Designing a minibinder for a fungal serine hydrolase domain

The target is a serine hydrolase domain-containing protein from Pezizomycotina.

Target sequence: MRFLCLHGIGTNNKVLETQTAAMRAELSDEHTYDFVEGTIPWPKAPDLGPLFSDDDDYFSYFDPSGTLSLQRAISDLRRYIQVEGPFDGIIAFSQGATLASTFLLAEHGKLDRDQENYSSAFKCAIFLAAGYAWSFDALQNDEWVRVDKNSGLRIQIPTAHVWG

Starting binder: MKPKVTKELKKDDNGNPYLEIDIESDEGKIKNIIYGEENIDNLDEFKEVAEELQDEALDFLYEFTEVFFDLVESGEIDPESFKSDYEDF

This is the structural model for those sequences.
Amino acid sequence: MRFLCLHGIGTNNKVLETQTAAMRAELSDEHTYDFVEGTIPWPKAPDLGPLFSDDDDYFSYFDPSGTLSLQRAISDLRRYIQVEGPFDGIIAFSQGATLASTFLLAEHGKLDRDQENYSSAFKCAIFLAAGYAWSFDALQNDEWVRVDKNSGLRIQIPTAHVWG
Amino acid sequence: MKPKVTKELKKDDNGNPYLEIDIESDEGKIKNIIYGEENIDNLDEFKEVAEELQDEALDFLYEFTEVFFDLVESGEIDPESFKSDYEDF
């Protein structure tokens, strides 16, 4: 399976490659992993510790202070998938999981109002230490509205949610 | 030190059934959310259902779950790296 991999806020591809290296070494060698880095320079996440140099570059996919920033990130992700895809699954950490979950929910509501036709390009998603998922319709109205089990919107491909 | 596996058949707010498989140890937690599947009581059944359906996605979720807990047990993964609250989306 071919996986799209999304890192956390104030991290980078090297951090997610390091965090997943032991798992990727033990998983089937038929799987491949595309690490896609955020484009917004960001301060180093405070919990990374000394293994990751303060002199390295760290990124965010979107600025959480602005709903347009997340809408732009979703549009950029859609374009990346159209150009570089298809992908079979997503592995996403923290803010990367917010981007992935918000994207999947937006694509379902946008491409198909009927659950019978929800056949995304993705077959599964892995959410590692996930943040909130956001309503895309609310983002378009400059509002932050959390999606949860009570919102009537669900990701209907197989998912694993990892937390501790 | 095998992870504890529990399952619940649930319905979302639209009445769609889904299977929730909770795999827990003292050091890490995974929740698998699978629409349209029934009758998974443990990790061995999860594997059998994935093989019977020839579902590449379920095969991966099983493999990922097994590898994660094996590496946590060996100490090759620190579960504090994934420390968070659960977000139900």

All structures and outcomes here are computed, and none was measured in a laboratory.

1. What does V67I+L71I+F89W do to the starting binder? Prediction: it is damaging, so the start remains the parent, the best design so far. On the binder's second helix, I67 keeps valine's partners, while I71 loses target E26. In the binder's tail, W89 retains phenylalanine's contacts around target F127 and H161 and adds I155. Reaching further does not guarantee a better fit, though no single mutation can be blamed.

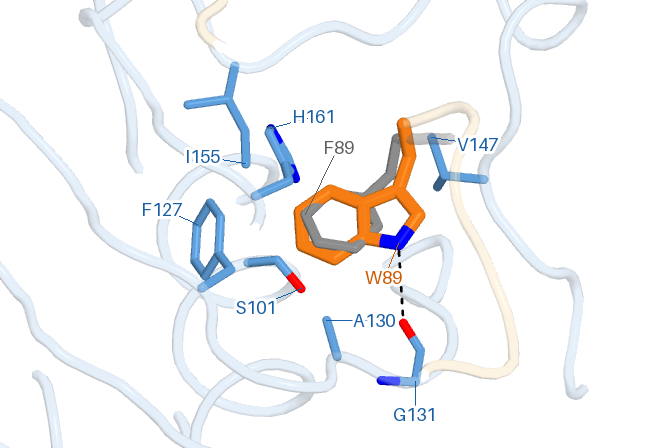
F89W is shown near target F127, I155 and H161, with the old side chain gray, the new one orange and target residues blue. In every panel, a dashed line is a polar contact in that particular model; a bond that most other predictions lack is treated as absent in the text.

2. How does A57L+F60L+L61M, all in the second helix, fare? Prediction: it is strongly damaging. Binder F60 spans target M1, F3, L27, H31 and I126, whereas L60 reaches only M1. M61 trades target P158 and T159 for C124 and A160, and L57 adds M1. Leucine probably cannot fill the space the aromatic ring occupied.

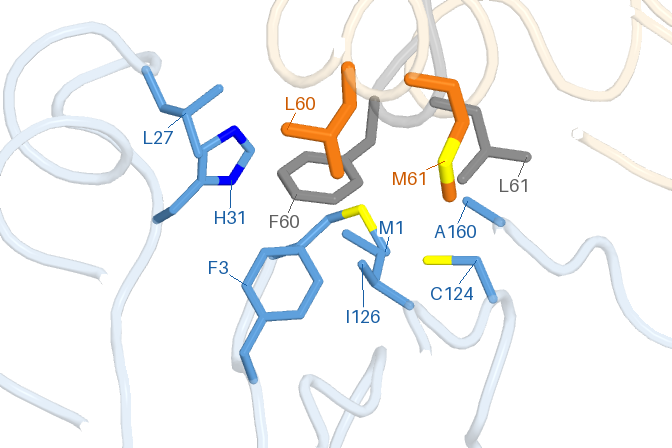
F60L and L61M are shown with target M1, F3, L27, H31, C124, I126 and A160.

3. What follows from K31T+L71I+S84T? Prediction: the variant is tolerated, with no clear change, and the parent stays. On the binder's third strand, T31 keeps the backbone pairing with target H161 and adds a hydrogen bond to W163. Loop residue T84 gains hydrogen bonds to the backbone of target A129, A130 and V162, and I71 keeps leucine's partners. Lost contacts, including binder I77 with target M23, may offset these gains.

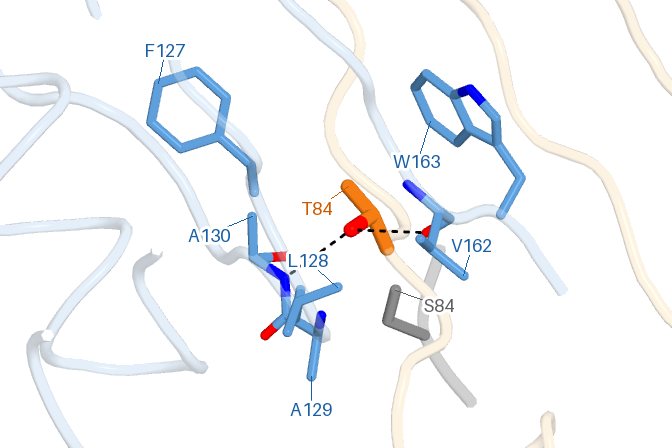
S84T is shown near target A129, A130, V162 and W163, with the old binder laid onto the new pose.

4. What is the effect of K31R+I40T+L53E? Prediction: it is strongly advantageous, and this variant becomes the parent. R31 keeps the backbone pairing with target H161 but loses lysine's contact with W163. Binder positions 40 and 53 have no lasting target contact before or after, though neighboring Q54 now meets target P158. The contacts do not explain so large a gain; making positions away from the interface more polar may favor the binder's own fold.

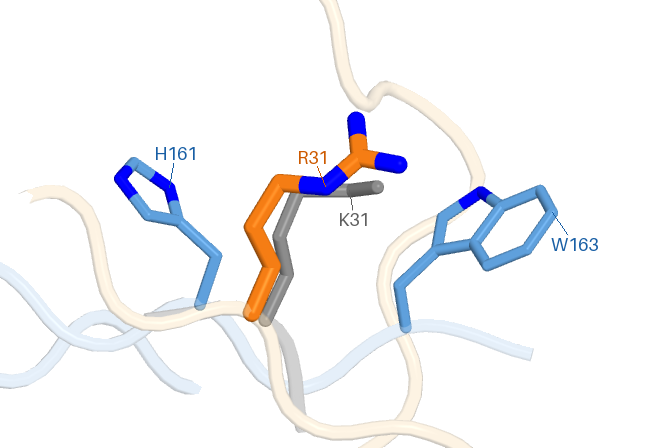
K31R is shown with target H161 and W163.

5. Does G28V+S81L+E87K, all in binder loops, change the picture? Prediction: it is tolerated, about level with the parent, which is retained. V28 only grazes the end of the target chain, much as glycine did. L81 reaches target Q19, and K87 leaves target W163 for A130, G131 and Y132, hydrogen bonding to the A130 backbone. These loops seem able to exchange partners with little net effect.

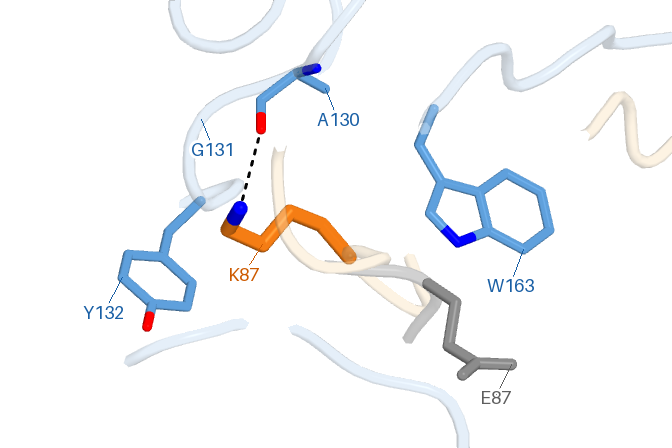
E87K is shown with target A130, G131, Y132 and W163.

6. What about E38P+Q54A+S81L? Prediction: the combination is strongly damaging. Shortening binder Q54 to alanine removes its contact with target P158. Position 38 stays off the interface, and L81, like serine, merely brushes target F93 and A129. Since S81L was tolerated in variant 5, suspicion falls on the lost contact or on proline constraining a binder loop.

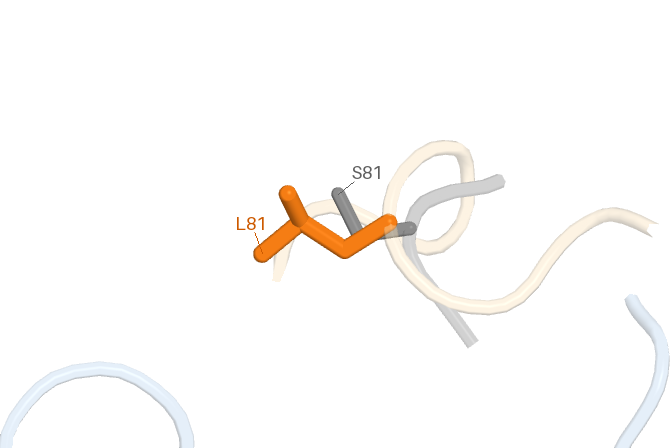
S81L is shown with no target residue close enough to be drawn.

7. How does the parent respond to D12N+G28L+F64K? Prediction: the variant is strongly damaging. Binder F64 lies against target M23 and I126, while K64 leaves both for L27. N12, on the first strand, loosens its contact with target R154, and L28 gains V162. The salt bridge from binder E56 to target K123 also disappears. Placing a charge in a hydrophobic patch is a likely cost.

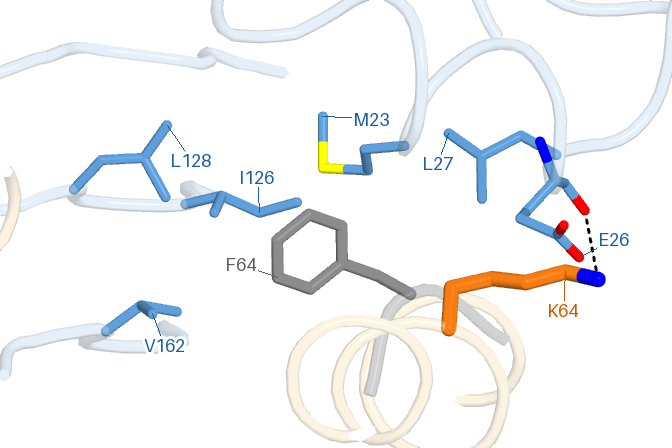
F64K is shown with target M23, L27, I126 and V162.

8. What happens with R31H+E56V+D88S? Prediction: these mutations are strongly damaging together. Binder H31 preserves the strand pairing and touches target W163. V56 still meets target M1 but cannot form glutamate's salt bridge with K123. S88 removes a like-charge approach to target D148, yet also loses the backbone hydrogen bond with K149. The lost polar anchors plausibly outweigh any relief from repulsion.

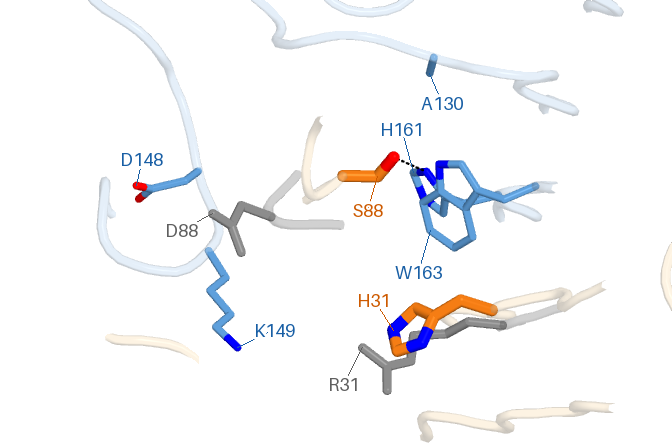
R31H and D88S are shown with target D148, K149, H161 and W163.

9. Where does F60I+E63R+F89L leave the design? Prediction: it is damaging. Binder I60 holds target M1, F3 and H31 but gives up L27 and I126. L89 loses target S101, A130 and I155. R63 stays against target L27 while its hydrogen bond moves from the S28 backbone to that of E26. Both smaller side chains cover less hydrophobic surface, which may explain the decline.

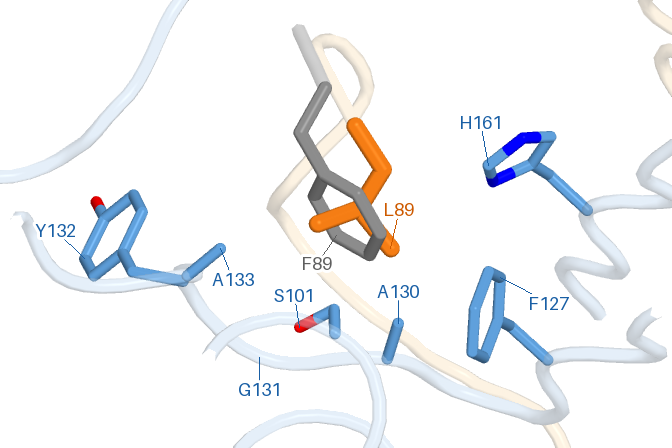
F89L is shown with target S101, F127, A130, A133 and H161.

10. What does I33L+F64S+F82Y bring? Prediction: a strongly damaging change. Binder S64 abandons target M23 and I126 for L27, as lysine did. L33 pairs with target H161 instead of T159, suggesting that the strand has slipped. Loop residue Y82 keeps target F93 and L128, exchanges M23 for W163, and moves its backbone bond from A129 to G164. Either the lost hydrophobic cover or the shifted pairing could be responsible.

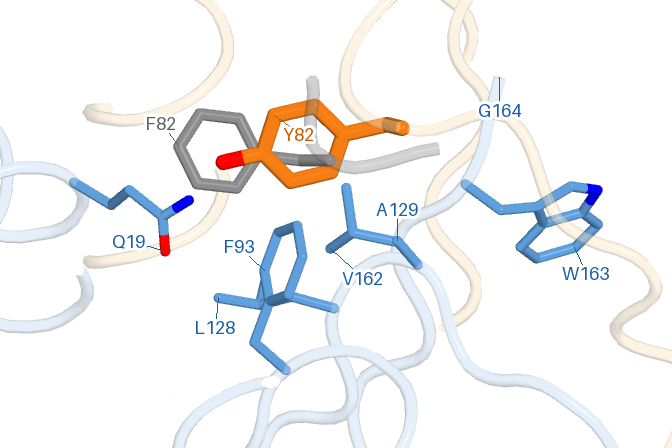
F82Y is shown with target F93, L128, A129, W163 and G164.

11. How does D12Y+L61Q+S84L compare with the parent? Prediction: it is strongly damaging. Binder Y12 still rests against target R154. Q61 hydrogen bonds to the target P158 backbone and exchanges T159 for A160, but brings a polar group into a largely hydrophobic site. L84 loses serine's hydrogen bonds to target A130 and V162. With threonine tolerated earlier, position 84 may prefer a small hydroxyl-bearing side chain.

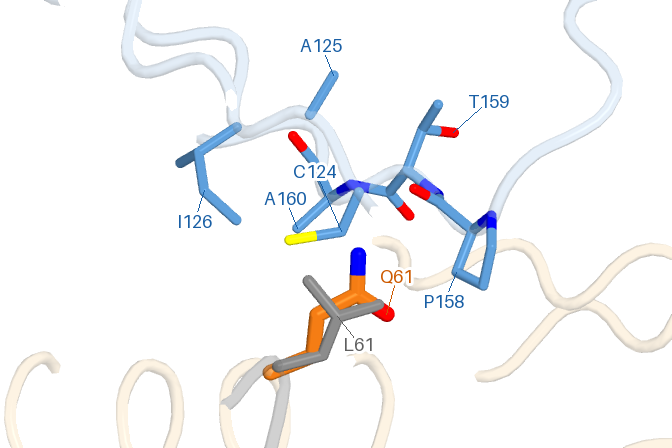
L61Q is shown with target I126, P158, T159 and A160.

12. What results from G28V+N32I+Q54F? Prediction: the variant is advantageous and takes over as parent. Binder F54 meets target P158 as glutamine did, and aromatic rings generally sit well against proline. V28 and I32 remain at the fringe of the interface, though isoleucine may stabilize the binder's strand. Binder D13, N16 and Y18 gain contacts with target N150, R154 and K149, respectively, while N14 and Y35 lose theirs with target G152 and Q156. The credit cannot be assigned to one mutation.

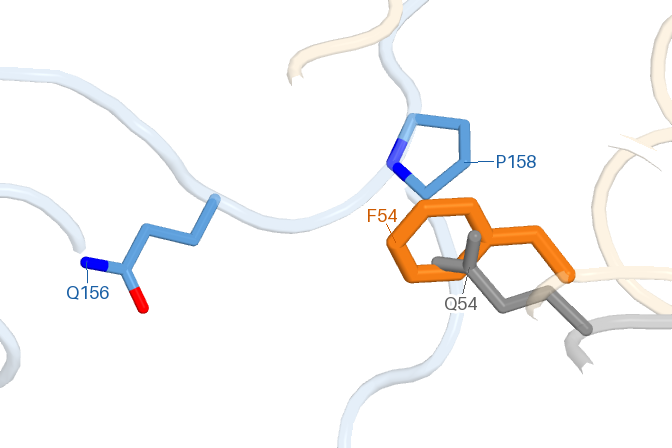
Q54F is shown with target Q156 and P158.

13. What comes of Y35D+F64V+F82W? Prediction: the outcome is strongly damaging. On the third strand, D35 gains a salt bridge with target R154 but loses K149. V64 keeps target I126 and picks up L27 while losing M23 and V162. W82 retains target L128 and the G164 backbone bond but leaves F93, V162 and W163. The binder's E56 salt bridge goes too. Hydrophobicity alone seems insufficient at 64 and 82; shape probably matters.

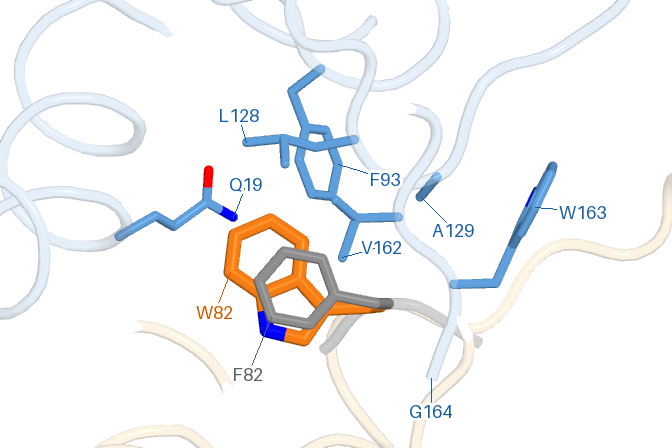
F82W is shown with target F93, L128, V162, W163 and G164.

14. How does K29E+I32A+K83L turn out? Prediction: it is strongly damaging. Binder E29 keeps its backbone pairing with target W163 and adds another hydrogen bond to it. Loop residue L83 gains target L128, V162 and W163, while A32 stays peripheral. Elsewhere, binder Y18, I33 and L61 lose contact with target K149, H161 and C124, respectively. The local gains do not explain the drop; alanine may weaken the binder's strand.

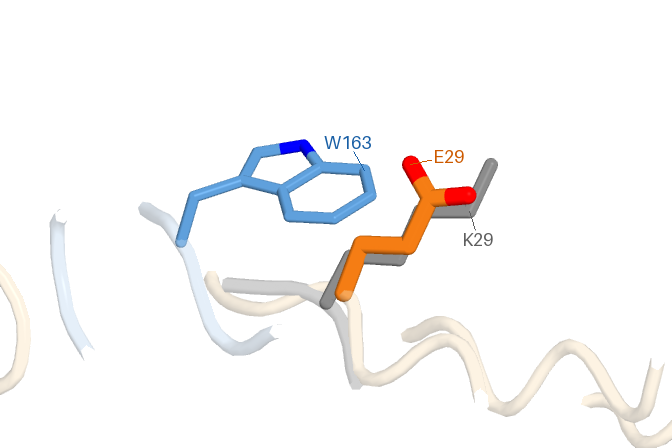
K29E is shown with target W163.

15. What is expected of E56D+A57R+F82H? Prediction: this set is strongly damaging. Binder D56 keeps its charge but loses both target M1 and the K123 salt bridge, presumably because it is too short. R57 retains alanine's partners, placing a positive charge beside target K123. The smaller, more polar H82 loses target F93 and W163. Any of these could contribute.

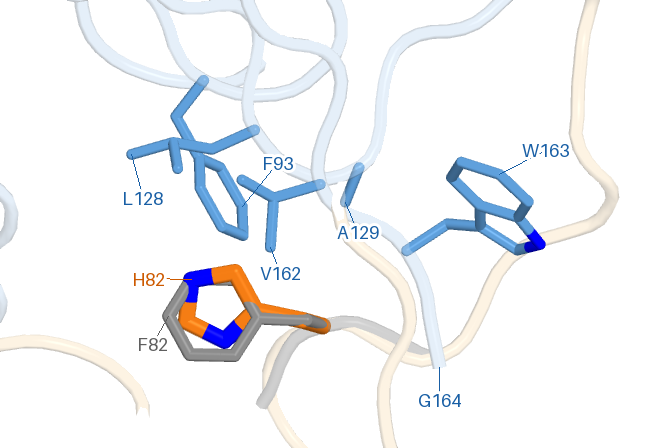
F82H is shown with target F93, L128, V162, W163 and G164.

The best design overall is variant 12, which carries G28V+K31R+N32I+I40T+L53E+Q54F. It is predicted to be strongly advantageous over the start, with a confidently modelled interface.

Final binder: MKPKVTKELKKDDNGNPYLEIDIESDEVKIRIIIYGEENTDNLDEFKEVAEEEFDEALDFLYEFTEVFFDLVESGEIDPESFKSDYEDF

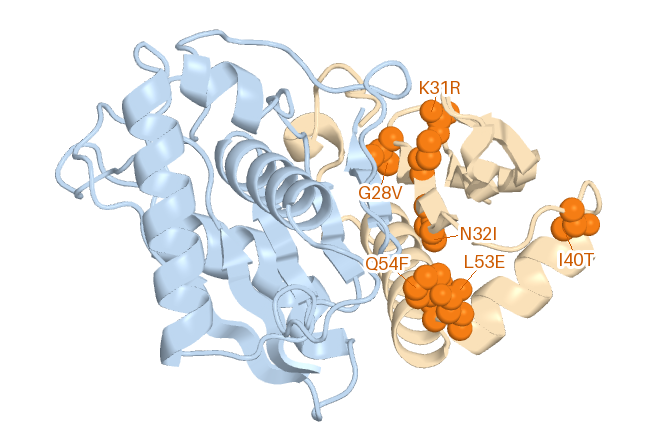
The whole final complex is shown with the target pale blue, the binder pale orange and side chains that differ from the start as orange spheres.

What does this target want from a binder? The predictions favor a strand that pairs through binder positions 29, 31 and 33 with target W163, H161 and T159, beside a helix with a hydrophobic face. On that helix, binder F60 covers the patch around target F3 and L27, L61 meets I126 and P158, and F64, V67, F68 and L71 gather around M23. In the tail, binder F82 lies against target F93 and L128, and F89 against F127 and H161.

Around this core, the predictions favor binder E56 for reaching target K123, a small hydroxyl side chain at 84, and D88 beside target K149. The advantageous variants also brought arginine at binder position 31, isoleucine at 32, phenylalanine at 54 and polar residues at 40 and 53.

Avoid replacing the binder's phenylalanines at 60, 64, 82 and 89, even with other aromatic or hydrophobic residues, or changing L61 or E56. Every variant that did so is predicted to be damaging, although each carried several mutations, so these preferences remain inferences.